Interface mutations in a nanobody designed against a Desulfoluna methyltransferase

The starting design was a 121-residue nanobody (VHH), modelled against a largely helical surface of an S-adenosyl-L-methionine-dependent methyltransferase from Desulfoluna. All structures and binding outcomes described here were computational predictions, and none was measured.

Target sequence, possibly a single domain of the enzyme: MHEQNQTTIDVCTSLFWHLSDKGLGPSEVNRLVKDVFCILQDGGTFTVGFINHQLNSMGWTGHIIDEDAIELVLTILKNEFDYSISTHTVH

Starting nanobody sequence: QVQLVESGGGLVQAGGSLRLSCTASGYAVSDNGNAWYRQAPGKERELVAAIFASGGISYADSVKGRFTISRDNTKNTVSLQMDSLKPEDTAVYYCNALILDRPDFIFFEFWGQGTQVTVSS

In silico complex, binder last:
Amino acid sequence: MHEQNQTTIDVCTSLFWHLSDKGLGPSEVNRLVKDVFCILQDGGTFTVGFINHQLNSMGWTGHIIDEDAIELVLTILKNEFDYSISTHTVH
Amino acid sequence: QVQLVESGGGLVQAGGSLRLSCTASGYAVSDNGNAWYRQAPGKERELVAAIFASGGISYADSVKGRFTISRDNTKNTVSLQMDSLKPEDTAVYYCNALILDRPDFIFFEFWGQGTQVTVSS
Repeated sequence: MHEQNQTTIDVCTSLFWHLSDKGLGPSEVNRLVKDVFCILQDGGTFTVGFINHQLNSMGWTGHIIDEDAIELVLTILKNEFDYSISTHTVH
Repeated sequence: QVQLVESGGGLVQAGGSLRLSCTASGYAVSDNGNAWYRQAPGKERELVAAIFASGGISYADSVKGRFTISRDNTKNTVSLQMDSLKPEDTAVYYCNALILDRPDFIFFEFWGQGTQVTVSS
């Protein structure tokens, strides 16, 4: 659990820096991560395109989250919440 | 109350070295991401070096091989050793901490006041 917690913190740090590098400030990152968690928490099969369409309906503009960021979110969900999902990514 | 206090800045000739130190309070440097940023006049603040909770390290391309980030968990400090300094490295250097509230997954970002580094030719 100790090593798992440090690994999850690193993944969260990577997610923050990835999104910040795209120009999001801390409050936007916090909102985006919460919104993505809400989209994914019900389970199911998701694509990057579907997630971004859902985000757009929640007030986000354009293609806000990429495959790399979604992979980081999925890793957090798996590590912290025993979450198991099937996803299909779209290039 | 998270506080970050930088020290070690100053004036140095090109080719010289400086060691910046950031003393953190209100959190443990071993449990969080920490970074050094810099901002030159008229430019955007840029990430220089980062150290992850695990001890993983990342550098900007412009400083690889010349700068070394490290931390001392017992003194709760993050340091930036800067070697082979160039006039282009002239900037205010800022210590940065990223604190995650694990229950709610909320990121809090904290900044020091900055320390001036001036590299003369």

Residues were numbered sequentially along each chain, without an antibody scheme. In the binder's CDR2, Ala50 and Phe52 lay against target Trp17, while Ala53 and Ser54 hydrogen-bonded to target Asp10. CDR3 covered a hydrophobic patch around target Cys12 and Phe16, chiefly with Leu98, Leu100, Phe105 and Phe107. The backbone of Phe107 also bonded to target Asn30, and binder Arg102 formed a salt bridge with target Glu80. Each trial applied script-chosen mutations to the best design so far, termed the incumbent.

1. F52Y/G56Y/F105V came out ahead of the starting design in the prediction. Binder Tyr52 kept the phenylalanine's contacts with target Asp10, Thr13, Ser14 and Trp17, a partly polar surface that plausibly suited a hydroxyl group, while Tyr56 only grazed Asp10. The smaller Val105 retained target Cys12 and Phe37 but gave up Ile76, Glu80 and Phe81. The gain could not be assigned to any one mutation, and all three were carried forward.

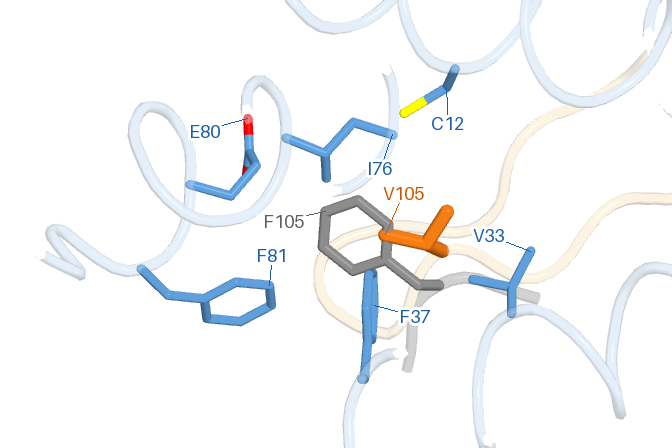
F105V beside target Cys12, Phe37 and Phe81, with the old side chain in gray, the new one in orange and target residues in blue. The close-ups each come from a single predicted structure, whose polar contacts are dashed; a bond that most other predictions lack is treated as absent in the text.

2. With G33V/L100F/F107Y, the design fell behind the incumbent. Binder Val33 met target Pro26, Phe100 left Cys12 and reached Asn5 and Glu80, and Tyr107 lost Val29. The nanobody shifted, bringing its framework Tyr37 to target Ser27 and Glu28 but separating its Ala50 from Trp17 and its Tyr52 from Asp10 and Thr13. The added bulk may have levered CDR2 out of place.

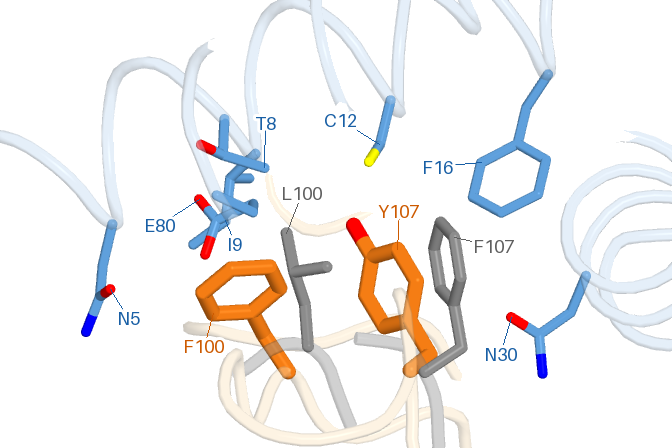
F107Y and L100F near target Ile9, Cys12, Phe16 and Glu80, with the old binder superposed on the new pose.

3. G33K/L100M/F107H finished far behind in the prediction. The variant could not be placed reliably, so no new contacts were available to explain the loss. Binder Gly33 had sat close to target Thr13 and Trp17, where a long, charged lysine might not fit. Histidine may also have been too polar to replace Phe107 against target Cys12, Phe16 and Val29.

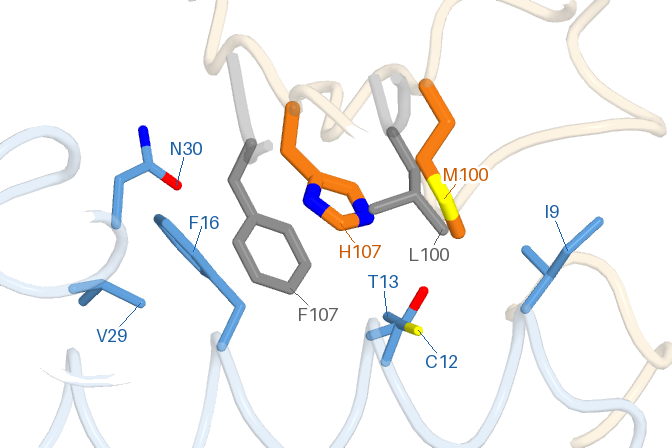
F107H and L100M overlaid on the earlier design's pose, near target Ile9, Cys12, Phe16 and Val29.

4. The prediction put Y52N/Y56H/I106L far behind the incumbent, and its docking was uncertain. Binder Tyr56 and Ile106 had made only marginal contacts, whereas Tyr52 had spanned the target helix from Asp10 to Trp17. Replacing that broad ring with a short amide was the likeliest cause, although it was not tested alone.

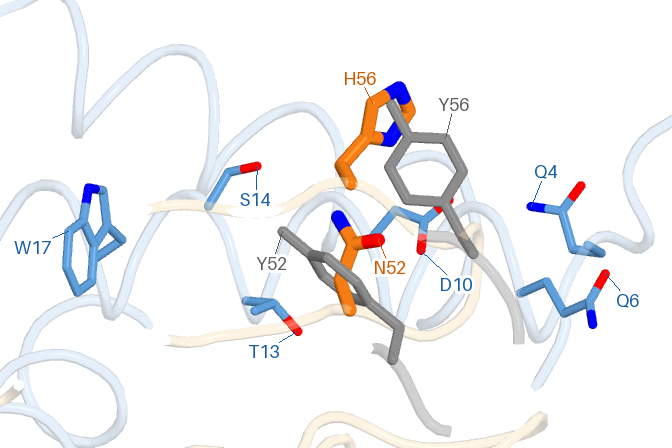
Y52N and Y56H with target Asp10, Thr13, Ser14 and Trp17.

5. Y52N/L98Y/I106L also came out far behind, again without a dependable placement. Besides removing the ring at binder position 52, it put a larger residue where Leu98 had fitted against target Thr13 and Phe16. The result strengthened the suspicion of Y52N, but I106L was likewise shared with trial 4 and could not be excluded.

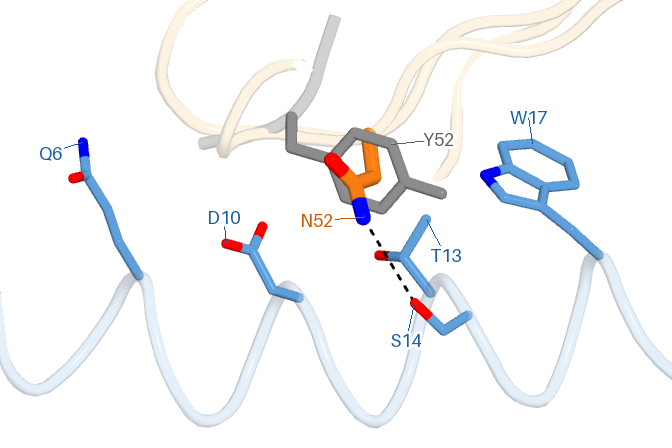
Y52N beside target Asp10, Thr13 and Trp17.

6. G33A alone moved the design ahead in the prediction and was retained. Glycine at this CDR1 position had scarcely reached target Thr13 and Trp17, whereas alanine rested against both, and binder Tyr37 gained a hydrogen bond to Trp17. The methyl group probably filled a small gap, one that the valine and lysine tried earlier may have overfilled.

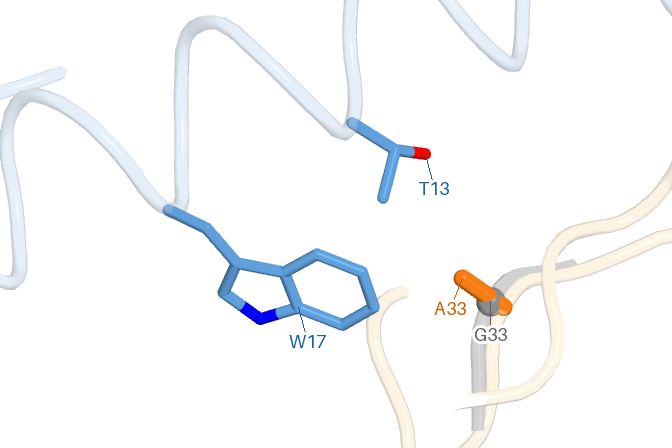
G33A next to target Thr13 and Trp17.

7. Y52W/S54K/L98E trailed the new incumbent. The nanobody adopted a different pose, with its Trp52 moving from target Asp10 and Trp17 toward Cys12, Phe16 and Val29. Binder Lys54 replaced the serine's hydrogen bonds to Asp10 with a salt bridge, and Glu98 left target Thr13 and Phe16 for Pro26, Ser27 and Asn30. A carboxylate is costly to bury on a hydrophobic patch, which may have contributed to the rearrangement.

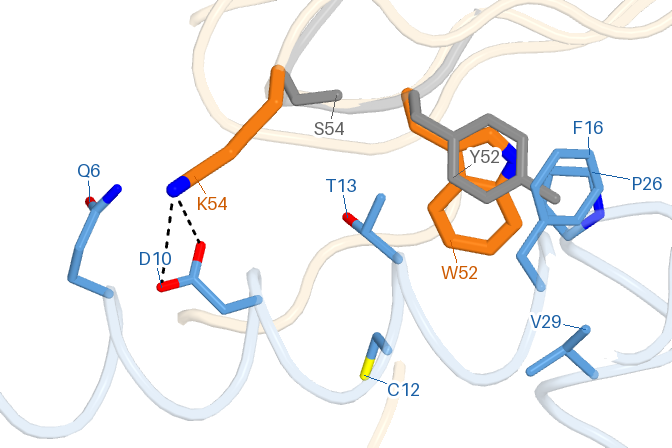
Y52W and S54K among target Asp10, Cys12, Phe16 and Val29, with the old binder superposed on the new pose.

8. A50I/Y52F/F107W came out far behind in the prediction. Binder positions 50 and 52 both lost their contact with target Trp17. Trp107 meanwhile added contact with target Val33 and a hydrogen bond to the backbone of Cys12, so a better-connected CDR3 residue did not ensure a better design. Because Phe52 had reached Trp17 in the starting design, crowding by Ile50 was a plausible but unproven explanation.

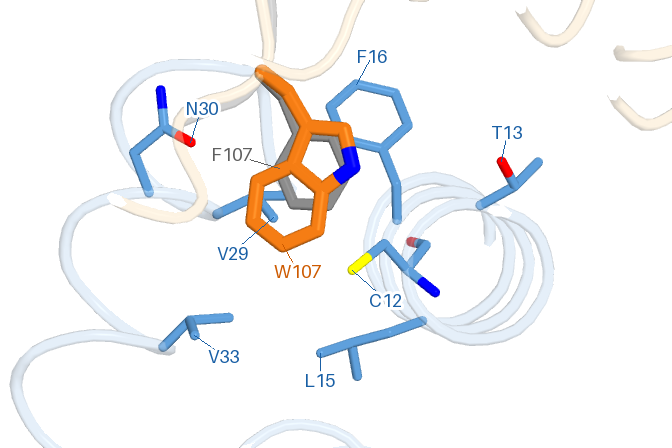
F107W among target Cys12, Phe16, Val29, Asn30 and Val33.

9. A53Q/R102M/I106T came out ahead and became the incumbent. Binder Gln53 lay against target Ile9 and made a backbone hydrogen bond to Asp10, contacts that had become faint for Ala53. Thr106 hydrogen-bonded to target Lys34, where isoleucine had only brushed Asn30. Met102 still touched target Glu80 but gave up the arginine's salt bridge and its hydrogen bond to Asn5. The salt bridge was therefore dispensable in this combination, though the source of the gain was not isolated.

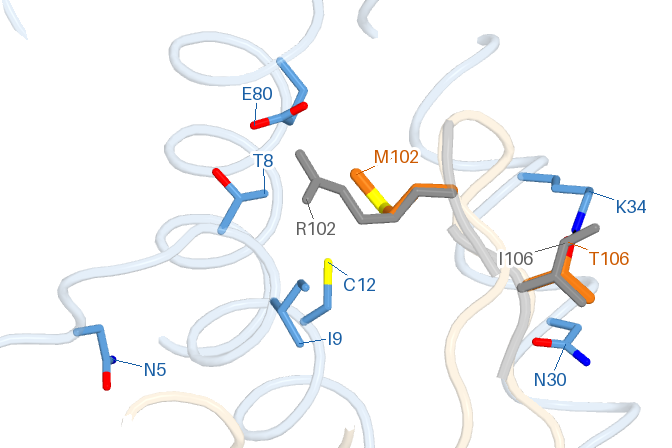
R102M and I106T with target Asn5, Asn30, Lys34 and Glu80.

10. I57T/S58T/P103G left the prediction about level and was not adopted. Binder positions 57 and 58 had no persistent target contact before or after, and Gly103 skimmed target Phe81 as proline had. Binder Met102 gained contact with Ile9 and Cys12 without evident benefit. The mutated residues seemed too peripheral to matter much.

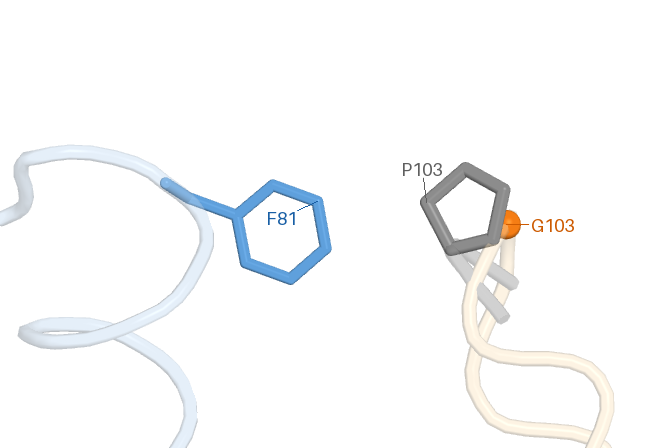
P103G near target Phe81.

11. After A35F/Y52K/Q53Y, the design dropped far behind, and no trustworthy complex emerged. As in trials 4 and 5, binder position 52 had lost its aromatic ring, and a positive charge that might have paired with target Asp10 did not rescue the variant. Phenylalanine could also have crowded target Trp17, which binder Ala35 had just reached, while the effect of Tyr53 remained unknown.

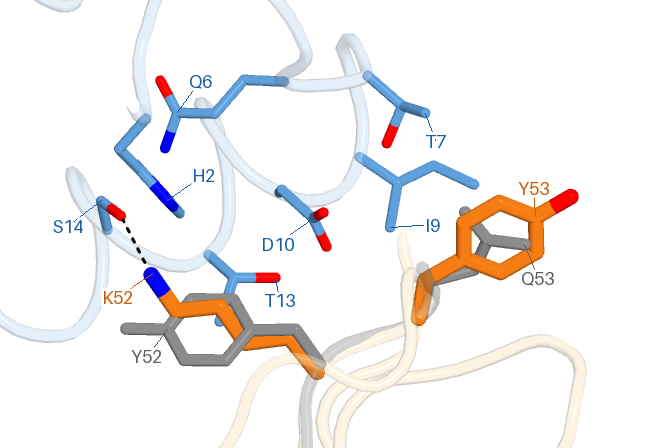
Y52K and Q53Y beside target Ile9, Asp10, Thr13 and Ser14.

12. A28T/Q53L/T106I ended behind the incumbent in the prediction. Binder position 28 stayed clear of the target, and Leu53 preserved the contact with Ile9 and the backbone bond to Asp10. Restoring Ile106 removed the hydrogen bond to target Lys34, and binder Tyr56 also parted from target His2. Together with trial 9, this suggested that the Thr106 hydroxyl was useful, although position 53 changed on both occasions.

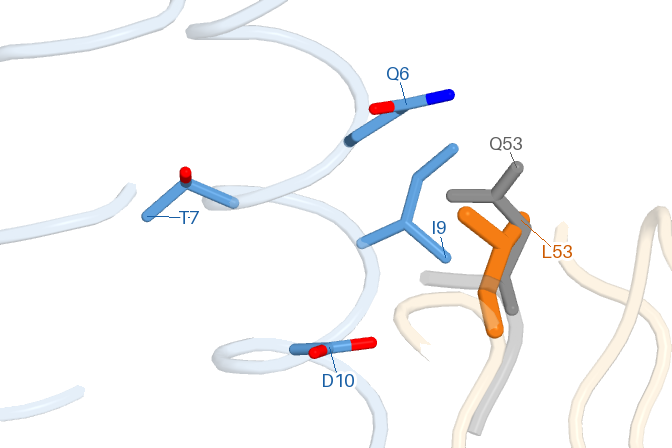
Q53L alongside target Gln6, Ile9 and Asp10.

13. Y56R roughly tied with the incumbent, which was kept. Binder Tyr56 had leaned on His2 near the target's N-terminus, whereas arginine made only glancing contact with Asp10 and Ser14 and formed no salt bridge. The His2 contact thus appeared to contribute little.

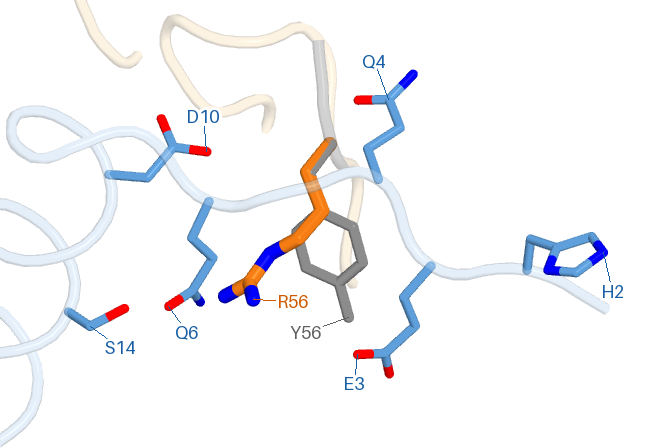
Y56R with target His2, Asp10 and Ser14.

14. The prediction placed L98V neither ahead nor behind, and leucine remained. Binder Val98 kept target Phe16 and exchanged Thr13 for Trp17. Either branched aliphatic side chain seemed able to cover this part of the hydrophobic surface.

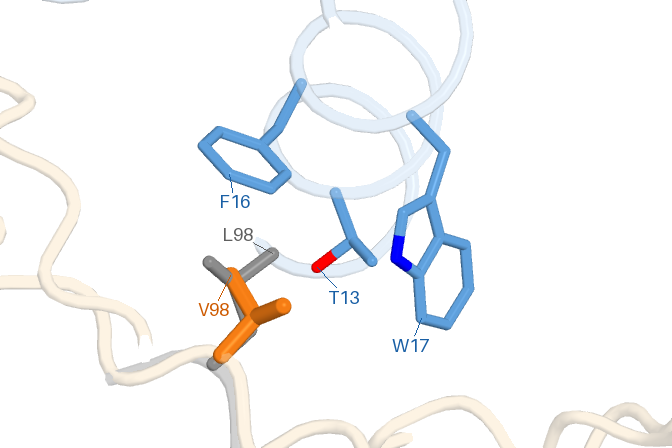
L98V against target Thr13, Phe16 and Trp17.

15. D31E/L100M/D104E came out about even and was not carried forward. The binder's lengthened acidic residues stayed at the margins, Glu31 near target Ile9 and Glu104 near Lys34. Met100 kept the leucine's contacts with target Ile9 and Cys12 and added Thr13. Its tolerance here suggested that G33K or F107H had done most of the damage in trial 3.

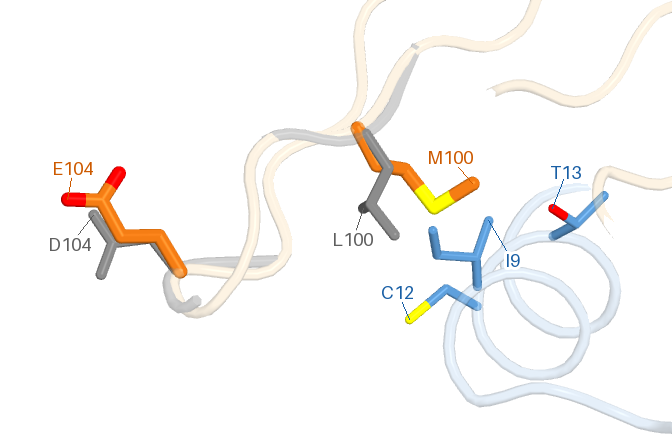
L100M and D104E, shown with target Ile9, Cys12 and Thr13.

16. S54T put the design behind in the prediction. Binder Thr54 kept a side-chain hydrogen bond to target Asp10 and touched Thr7, but the backbone bonds from positions 53 and 54 to Asp10 disappeared, as did the contact of Ala33 with Thr13. New contacts with target Ser14 and Trp17 did not compensate. The extra methyl group probably kept the CDR2 backbone from closing around the carboxylate.

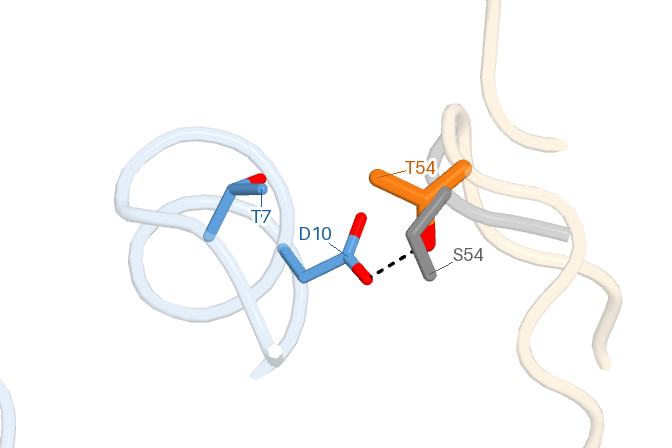
S54T beside target Thr7 and Asp10.

17. Q53K/S54H/T106Y came out behind the incumbent. Binder His54 engaged target Gln6, Ile9 and Asp10 extensively, but Lys53 lost the backbone bond to Asp10, and Tyr106 exchanged the Lys34 hydrogen bond for contact with Asn30. The nanobody shifted, taking its Ala33 and Leu98 off target Thr13 and bringing its Tyr37 to Asp21. The larger side chains appeared to gain local contacts at the expense of the overall fit.

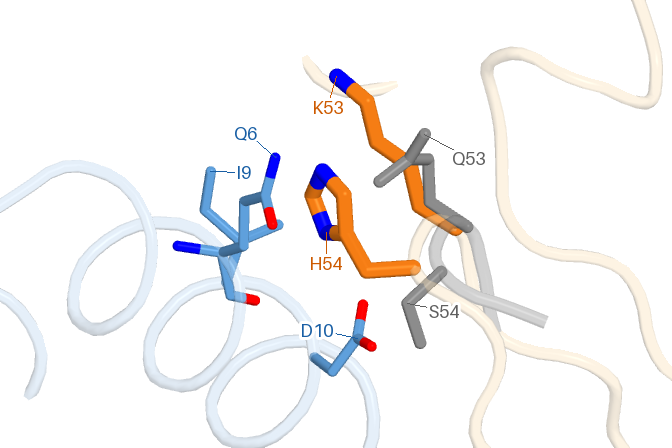
S54H and Q53K near target Gln6, Ile9 and Asp10, with the old binder superposed on the new pose.

18. V105I made little difference to the prediction, so valine stayed. Binder Ile105 held on to target Phe37 and touched Cys12 in place of Phe81. One hydrophobic contact had apparently substituted for another.

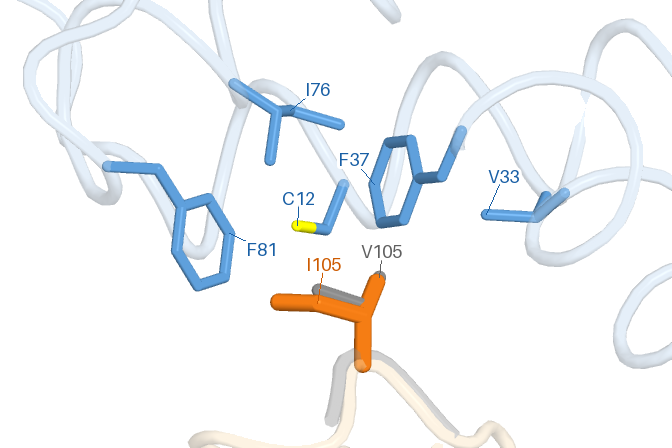
V105I among target Cys12, Phe37 and Phe81.

The best design overall arose in trial 9 and carried G33A/F52Y/A53Q/G56Y/R102M/F105V/I106T. It came out far ahead of the starting design in the prediction, with a confidently modelled interface.

Final nanobody sequence: QVQLVESGGGLVQAGGSLRLSCTASGYAVSDNANAWYRQAPGKERELVAAIYQSGYISYADSVKGRFTISRDNTKNTVSLQMDSLKPEDTAVYYCNALILDMPDVTFFEFWGQGTQVTVSS

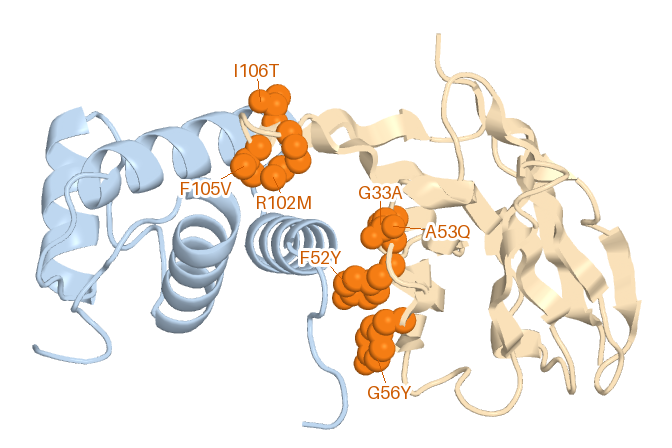
The whole final complex, with the target in pale blue, the binder in pale orange and side chains that differ from the start as orange spheres.

The predictions favored a binder that fitted closely along the target helix from Ile9 to Trp17. On the binder, this meant tyrosine at position 52, alanine at 33 and 50 beside target Thr13 and Trp17, and serine at 54, with the backbone of residues 53 and 54 bonded to target Asp10. In CDR3 they favored medium-sized, non-aromatic hydrophobic residues at 98, 100 and 105, phenylalanine at 107 over target Cys12, Phe16 and Val29, and probably threonine at 106 for its bond to Lys34. Single mutations established the preferences for Ala33 and Ser54, whereas the others rested mainly on combinations.

Peripheral binder positions such as 31, 56 to 58, 103 and 104 tolerated change, and the salt bridge from 102 was not required. The predictions disfavored even the small step to threonine at 54, along with combinations that removed the ring at 52, put bulky residues at 33, 35 or 50, or introduced polar ones at 98 or 107. Additional contacts did not improve predicted binding when they came at the cost of the existing fit around target Asp10, Thr13 and Trp17.